Scientist: The target is the ribosomal silencing factor RsfS from Chlamydiota, with this sequence: MSNRDLNYLNLIAQAIFDKKGYNILALDVRGLSSITDYVVIAEGSVDRHVMALARCIEEELRKRDLKPLYREGGKVGDWVVLDYGFVMVHLFQPGVREKYCLEELWQEAKIVDLSIQV

The starting design is a 90-residue minibinder: MSRYTEEEYRAIERRFQRKRREFRRKFRGSSNPEAQQIYRNFDKFYRIHMRKLRRRRRQGGGPAKDIRIFSRFFRRLYRLFLEVLREEQQ

Folding the sequences together gives this model.
Amino acid sequence: MSNRDLNYLNLIAQAIFDKKGYNILALDVRGLSSITDYVVIAEGSVDRHVMALARCIEEELRKRDLKPLYREGGKVGDWVVLDYGFVMVHLFQPGVREKYCLEELWQEAKIVDLSIQV
Amino acid sequence: MSRYTEEEYRAIERRFQRKRREFRRKFRGSSNPEAQQIYRNFDKFYRIHMRKLRRRRRQGGGPAKDIRIFSRFFRRLYRLFLEVLREEQQ
Repeated sequence: MSNRDLNYLNLIAQAIFDKKGYNILALDVRGLSSITDYVVIAEGSVDRHVMALARCIEEELRKRDLKPLYREGGKVGDWVVLDYGFVMVHLFQPGVREKYCLEELWQEAKIVDLSIQV
Repeated sequence: MSRYTEEEYRAIERRFQRKRREFRRKFRGSSNPEAQQIYRNFDKFYRIHMRKLRRRRRQGGGPAKDIRIFSRFFRRLYRLFLEVLREEQQ
């Protein structure tokens, strides 16, 4: 994993944490997937919170001239996806995350050691 | 090293399209909020991953790993959907 990739993953995680998102998990799926390199999964407490987390991520990455290729789910807020190509970010309400168990799809993936300033 | 032919990609796409149509047909008109949530999330998963699979095809890559992962997740959502339908009929 390059320092550039790790830096972006840390920015995403920090944006989530600063806006009180939680259960932040980053997976290195290189060699397991050909459609992305990393998957970030996190939670917000309610639909408005999930949507706010998505906006915060977008704002931080836009400062670095990075826009999502695709955004989905921002109207309902139970599951929002931000697709940046090299990373896909999944934001869930708590009950929804457990229902779908998305992280189980990549059980062999290495968990990325994120650096979050507390 | 594995190369998929254009025909193999189309067969995969047709399989997922059939599942999407079957899913939509069964949910048409349902007022159950949980059924509606599962349908929306199934459709979201379908649209996202079919878009990325089509982009992968244009780049000439071999998608076999992604297909297995997507099929597993697809089956999970379909099982949840069937469970909700059984409960609705009780």

How does it sit?

Colleague: All the structures and outcomes here are computed, and none is measured. The binder uses its second and third helices. Helix 2 crosses the target's strands at Tyr70, Glu72, Trp79, Val81 and Asp83. Helix 3 runs from the target's loop at Gly31 to Ile35 over to Tyr100, Leu102 and Leu105.

Scientist: The first step changes lysine 52 to glutamine and isoleucine 69 to phenylalanine. What happens?

Colleague: In helix 2, Lys52 forms a salt bridge with the target's Asp83, hydrogen-bonds to the Ile35 backbone and packs against Ile35 and Met88. In helix 3, Ile69 rests on the target's Leu105 and Trp106. The pair is predicted to impair binding. Phe69 keeps the same partners, while Gln52 hydrogen-bonds to Asp83 but loses the salt bridge, the backbone bond and Met88. The missing charge may matter, though either mutation could contribute.

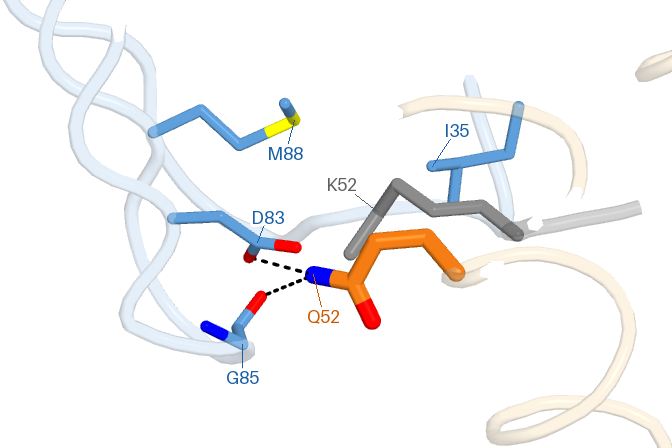
Lysine 52 to glutamine near the target's Ile35, Asp83 and Met88, with the old side chain gray, the new one orange and target residues blue. Here and below, any dashes link polar atoms that lie close in one sampled model; some don't hold up in repeat predictions, and the text doesn't count them.

Scientist: What about glutamate 34 to glutamine with leucine 77 to serine?

Colleague: Glu34, in helix 2, pairs with the target's Lys99, and Leu77, in helix 3, lies against its Tyr100. Predicted binding is essentially unchanged, so the starting design stays. Gln34 has no lasting contact, and Ser77 only grazes Tyr100. New contacts elsewhere may compensate, including a salt bridge from the binder's Arg72 to the target's Glu108.

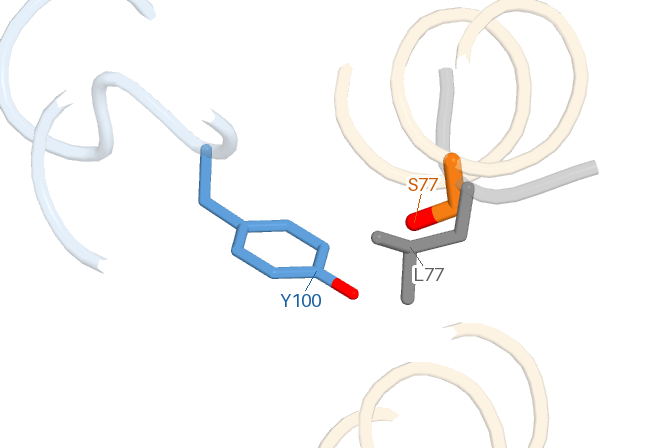
Leucine 77 to serine beside the target's Tyr100.

Scientist: And lysine 52 to leucine, alone?

Colleague: This replaces the side chain that links the target's Asp83 and Ile35 backbone, and the result is a predicted loss. Leucine still packs against Ile35 and Met88 but can form neither polar interaction. Hydrophobic contact alone seems insufficient here.

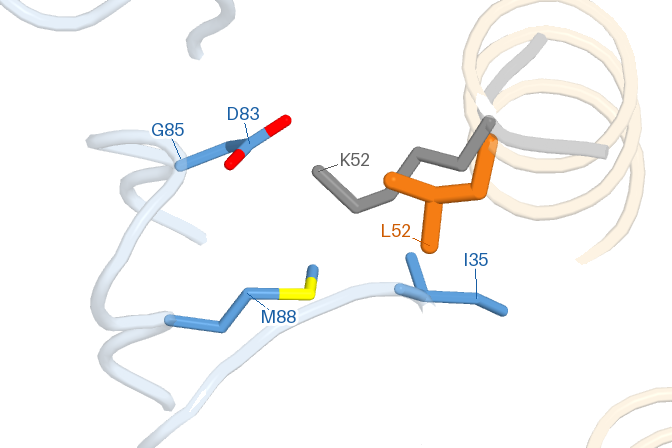
Lysine 52 to leucine near the target's Ile35, Asp83 and Met88.

Scientist: How does asparagine 41 to lysine fare?

Colleague: Asn41, in helix 2, hydrogen-bonds to the target's Asp78 and Tyr100 and nestles against Trp79 and Tyr100. The mutation is predicted to destabilize the complex severely, and no reliable binding arrangement emerges. A short amide can both donate and accept hydrogen bonds in a tight space. Lysine may be too long, even with an aspartate nearby to attract it.

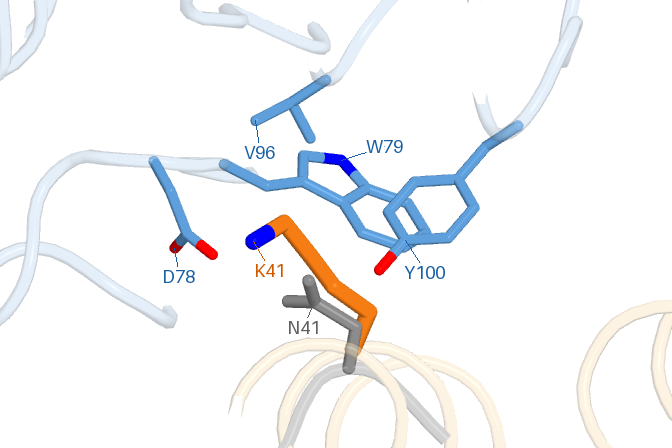
Asparagine 41 to lysine, laid onto the earlier design's pose, near the target's Asp78, Trp79 and Tyr100.

Scientist: Suppose we change lysine 52 to phenylalanine.

Colleague: In place of the lysine's contacts with the target's Ile35, Asp83 and Met88, we ask a ring to fill the site. That is predicted to impair binding. Phe52 touches only Ile35, and the binder's Arg56 leaves the target's Ser34. Added bulk apparently cannot replace a charged tip.

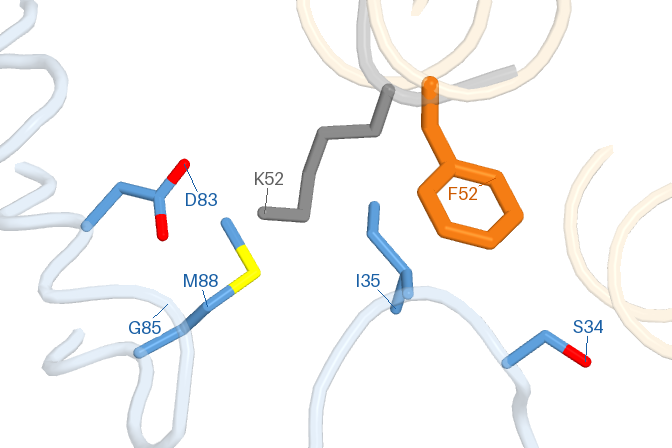
Lysine 52 to phenylalanine near the target's Ser34, Ile35, Asp83 and Met88.

Scientist: What comes of isoleucine 48 to glutamine with leucine 77 to lysine?

Colleague: Ile48, in helix 2, covers the target's Glu72 and Val81, while Leu77 meets its Tyr100. Together the mutations bring a large predicted loss, and the binder cannot be placed with confidence. Polar groups are costly to bury without partners, which could be the trouble at either position or both.

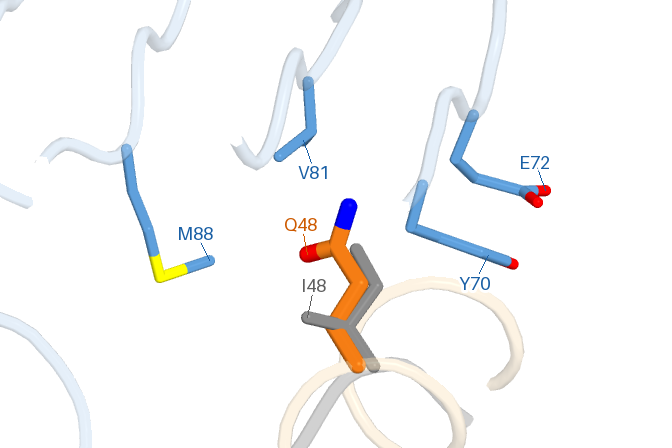
Isoleucine 48 to glutamine, laid onto the earlier design's pose, near the target's Tyr70, Glu72 and Val81.

Scientist: Next is arginine 47 to asparagine with arginine 55 to lysine.

Colleague: Both are in helix 2. Arg47 makes a salt bridge with the target's Glu72, and Arg55 just brushes its Leu69. The pair is predicted to leave binding about the same and is not kept. Asn47 has no regular partner, and Lys55 remains marginal. That salt bridge looks dispensable, perhaps because water competes for it.

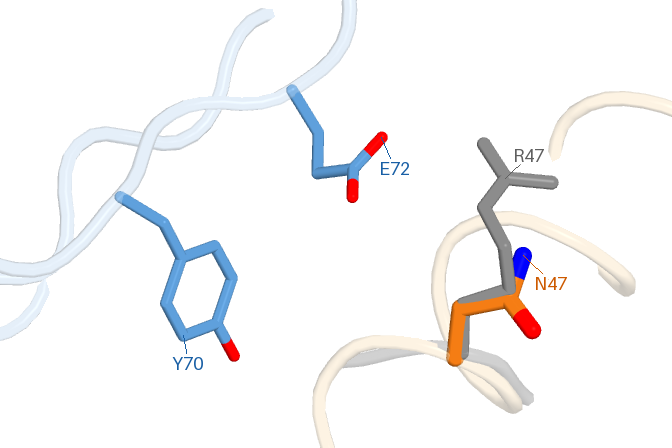
Arginine 47 to asparagine near the target's Tyr70 and Glu72.

Scientist: And aspartate 66 to glycine?

Colleague: Asp66, in helix 3, hydrogen-bonds to the target's Ser33 and Ser34, including the Ser34 backbone, and packs against Ile35. Glycine is predicted to destabilize the complex. Only a faint contact with Ser34 survives. With no side chain, the binder probably loses its hold on this loop, and glycine may also loosen the helix.

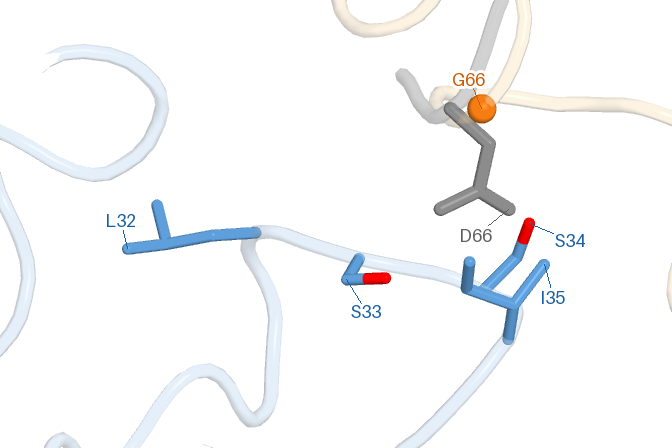
Aspartate 66 to glycine beside the target's Ser33, Ser34 and Ile35.

Scientist: What do glutamine 37 to histidine and arginine 51 to histidine do?

Colleague: From helix 2, Gln37 hydrogen-bonds to the target's Lys99, and Arg51 lies on its Tyr70. This step is a predicted loss. His37 bonds to the target's Asp78 instead, the binder's Arg40 loses its salt bridge to that aspartate, and His51 makes no stable contact. Shorter reach or competition for Asp78 could be responsible, but the two mutations cannot be separated.

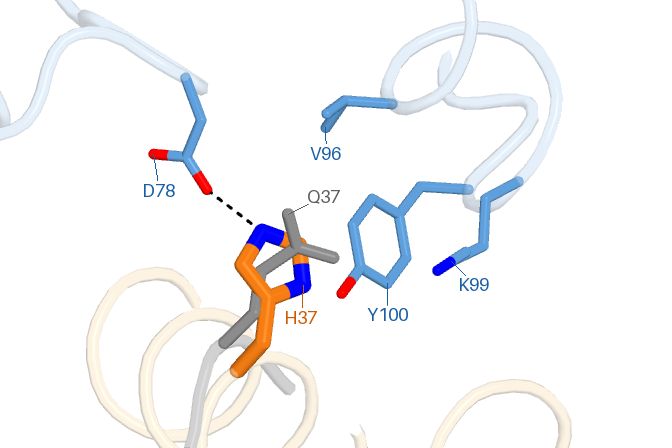
Glutamine 37 to histidine near the target's Asp78, Lys99 and Tyr100.

Scientist: How about lysine 44 to alanine?

Colleague: Lys44, in helix 2, packs against the target's Glu72 and Trp79 and hydrogen-bonds to the Trp79 backbone. Alanine is predicted to improve binding, and this becomes the best design so far. Ala44 scarcely reaches Glu72, but the binder's Lys52 adds contact with the target's Tyr70, and its Arg76 bonds to the Cys101 backbone. The local contacts don't explain the gain. Possibly a small, helix-favoring residue lets the binder settle more comfortably.

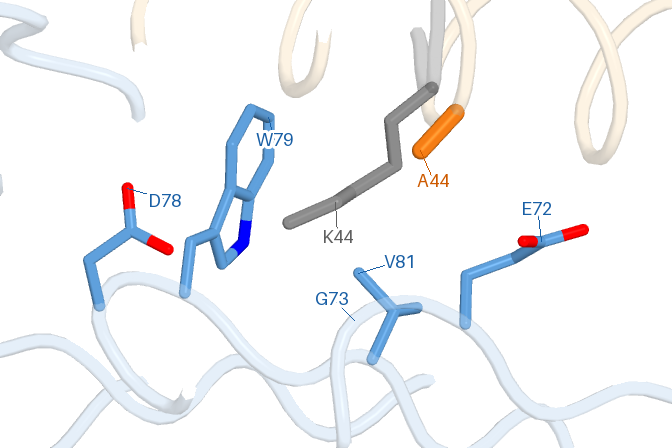
Lysine 44 to alanine near the target's Glu72, Trp79 and Val81.

Scientist: With Ala44 carried forward, what does lysine 52 to phenylalanine do?

Colleague: Lys52 now touches the target's Tyr70 as well as Ile35, Asp83 and Met88. The mutation is predicted to impair binding sharply. The ring meets only Ser34 and Ile35. The binder's Arg55 takes over the salt bridge to Asp83, so a nearby charge seems not to be enough. Lysine probably suits the site by combining charge, backbone bonding and packing.

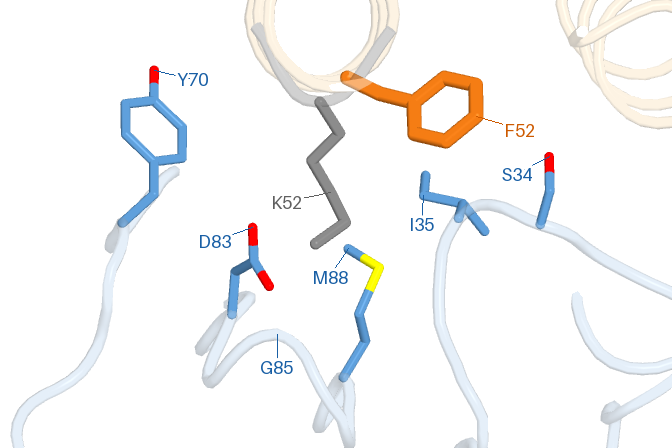
Lysine 52 to phenylalanine near the target's Ser34, Ile35, Tyr70 and Asp83.

Scientist: And phenylalanine 73 to leucine?

Colleague: Phe73, in helix 3, sits among the target's Trp79, Tyr100, Leu102 and Leu105. There is no clear predicted gain or loss, and phenylalanine stays. Leu73 keeps the two leucines and lets go of the aromatic residues, suggesting that a smaller hydrophobic side chain can serve.

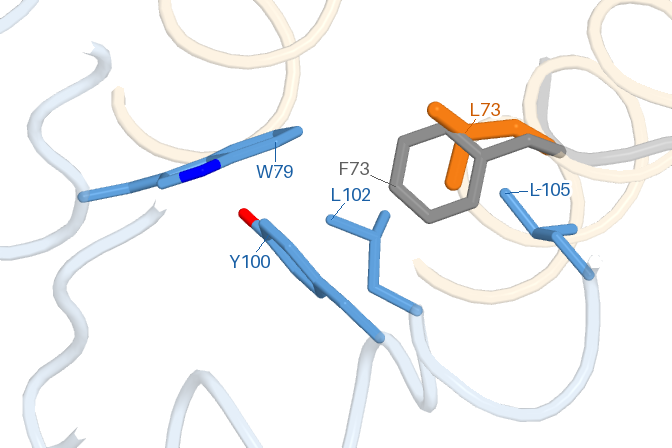
Phenylalanine 73 to leucine among the target's Trp79, Tyr100, Leu102 and Leu105.

Scientist: What happens with aspartate 66 to asparagine?

Colleague: Asp66 still holds the target's loop from Ser33 to Ile35. Despite its similar shape, asparagine is predicted to destabilize the complex. It retains a hydrogen bond to Ser34 but loses the other loop contacts, and the binder's Phe70 comes off Ile35. Taken with the glycine result, this suggests the loop's hydroxyl and backbone groups prefer a carboxylate, which accepts hydrogen bonds at both oxygens.

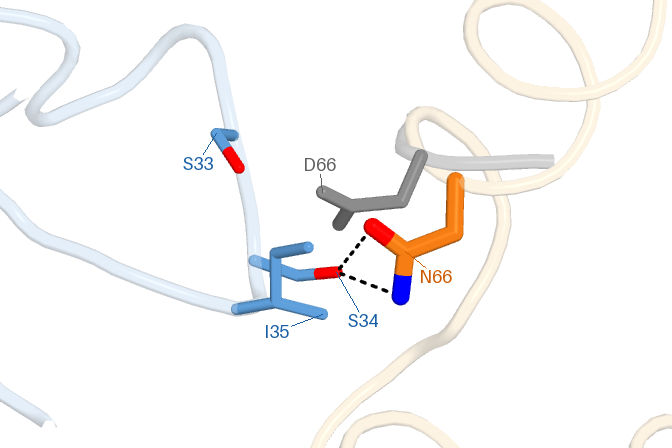
Aspartate 66 to asparagine beside the target's Ser33, Ser34 and Ile35.

Scientist: Now arginine 76 to tryptophan.

Colleague: In the best design so far, Arg76 reaches from helix 3 to pack on the target's Tyr100, bond to the Tyr100 and Cys101 backbones and pair with Glu104. The predicted loss is large. Trp76 still lies on Tyr100 and finds the Lys99 backbone, but the original polar interactions go. A rigid, neutral ring probably cannot match arginine's flexible reach and several hydrogen-bond donors.

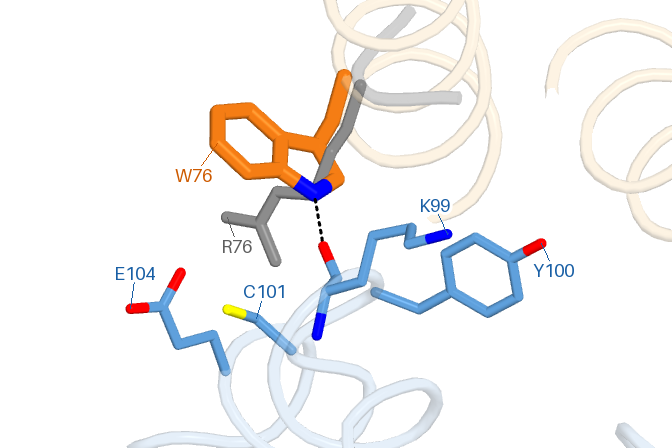
Arginine 76 to tryptophan near the target's Lys99, Tyr100, Cys101 and Glu104.

Scientist: What about glutamine 37 to phenylalanine with phenylalanine 45 to threonine?

Colleague: In this design Gln37 hydrogen-bonds to the target's Asp78, and Phe45, also in helix 2, leans on its Trp79. The combination is predicted to impair binding greatly, leaving no trustworthy model of the complex. One mutation puts a nonpolar ring by a charge and the other removes aromatic packing, so either might be responsible.

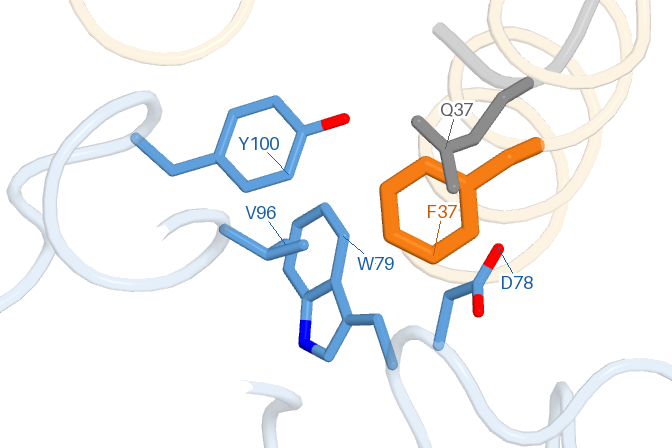
Glutamine 37 to phenylalanine near the target's Asp78, Trp79 and Tyr100.

Scientist: And proline 63 to valine with isoleucine 69 to arginine?

Colleague: Pro63, in the loop before helix 3, has no consistent target contact, and Ile69 now touches only the target's Leu105. The pair is predicted to stabilize the complex, so both mutations join Ala44 in the best design so far. Val63 merely skims the target's Ser34. Arg69 packs against Leu105 and Trp106, hydrogen-bonds to the Leu32 and Leu105 backbones and forms a salt bridge with Glu108. Its long stem and charged tip plausibly suit this mixed surface, but replacing proline could also help by freeing the loop.

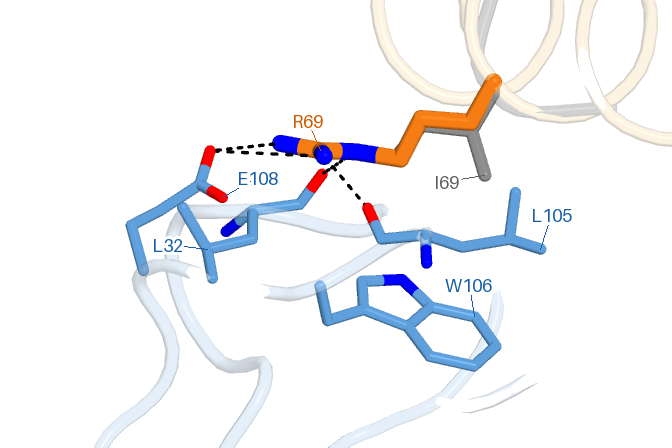
Isoleucine 69 to arginine among the target's Leu32, Leu105, Trp106 and Glu108.

Scientist: From there, what does leucine 77 to glutamine give?

Colleague: Leu77 still rests on the target's Tyr100, and the mutation gives a large predicted loss. Gln77 keeps that contact, but the binder's Arg76 and Leu80 both lose theirs with Tyr100. Serine was tolerated in an earlier pair, so polarity alone is an incomplete explanation. A longer polar side chain may disturb its neighbors, which would also fit the pair containing lysine here.

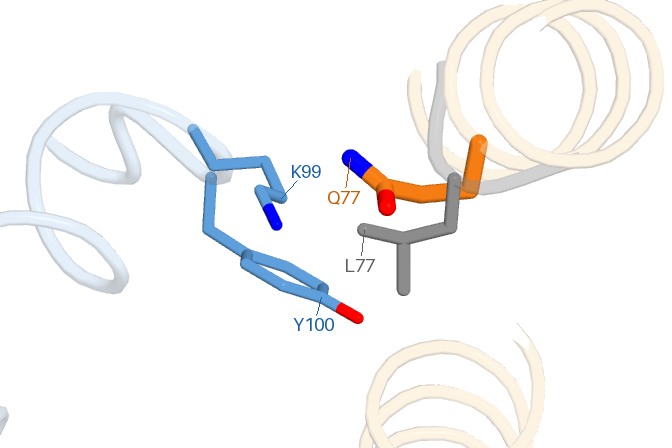
Leucine 77 to glutamine beside the target's Lys99 and Tyr100.

Scientist: And phenylalanine 73 to asparagine?

Colleague: Phe73 again occupies the patch formed by the target's Trp79, Tyr100, Leu102 and Leu105. Asparagine is predicted to destabilize the complex drastically, and the binder's position becomes uncertain. Since the similarly sized leucine was tolerated, the likely problem is a polar amide in a hydrophobic site.

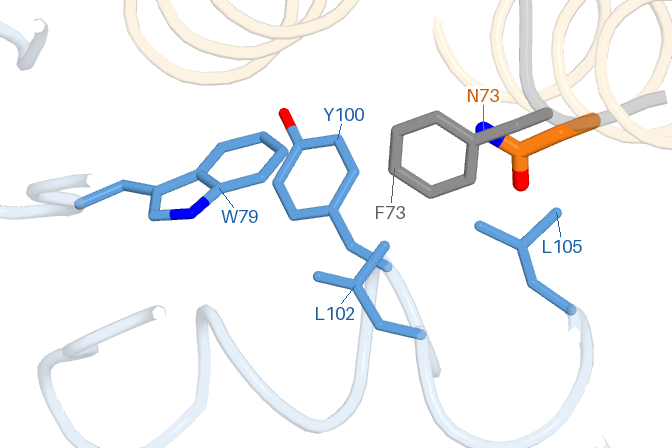
Phenylalanine 73 to asparagine among the target's Trp79, Tyr100, Leu102 and Leu105.

Scientist: Which design is best overall?

Colleague: The one with lysine 44 to alanine, proline 63 to valine and isoleucine 69 to arginine. It has a confidently modelled interface and a large predicted gain over the start. Its sequence is: MSRYTEEEYRAIERRFQRKRREFRRKFRGSSNPEAQQIYRNFDAFYRIHMRKLRRRRRQGGGVAKDIRRFSRFFRRLYRLFLEVLREEQQ

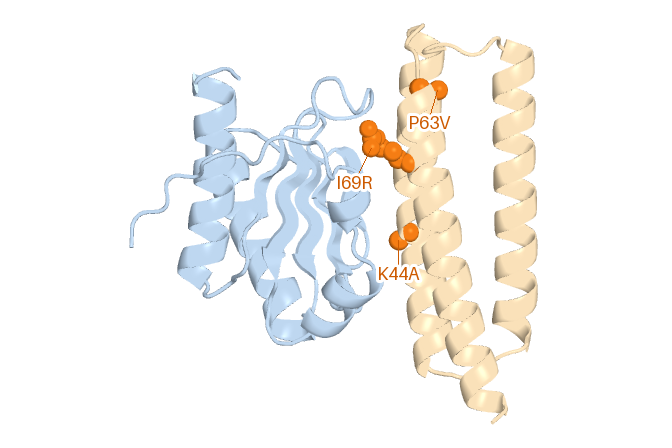
The final complex, with the target pale blue, the binder pale orange and the side chains that differ from the start as orange spheres.

Scientist: So what does this target want from a binder?

Colleague: The predictions favor hydrophobic packing with precisely placed polar groups around it. The binder's position 73 needs a hydrophobic side chain, phenylalanine or leucine, against the target's Leu102 and Leu105, and leucine suits position 77 beside Tyr100. The favored polar anchors are Asn41 by the target's Asp78 and Tyr100, Lys52 between Asp83 and Ile35, Asp66 on the Ser33 and Ser34 loop, and Arg76 by Tyr100. Alanine is preferred to lysine at 44. Arg69, reaching the target's Glu108, is favored together with Val63. The evidence for keeping the binder's Gln37, Phe45, Ile48 and Arg51 comes only from paired mutations, while its salt bridges from Glu34 and Arg47 look optional.

The predictions argue against removing the charge at 52 or 66, and against lysine at 41, tryptophan at 76, asparagine at 73 or a long polar side chain at 77.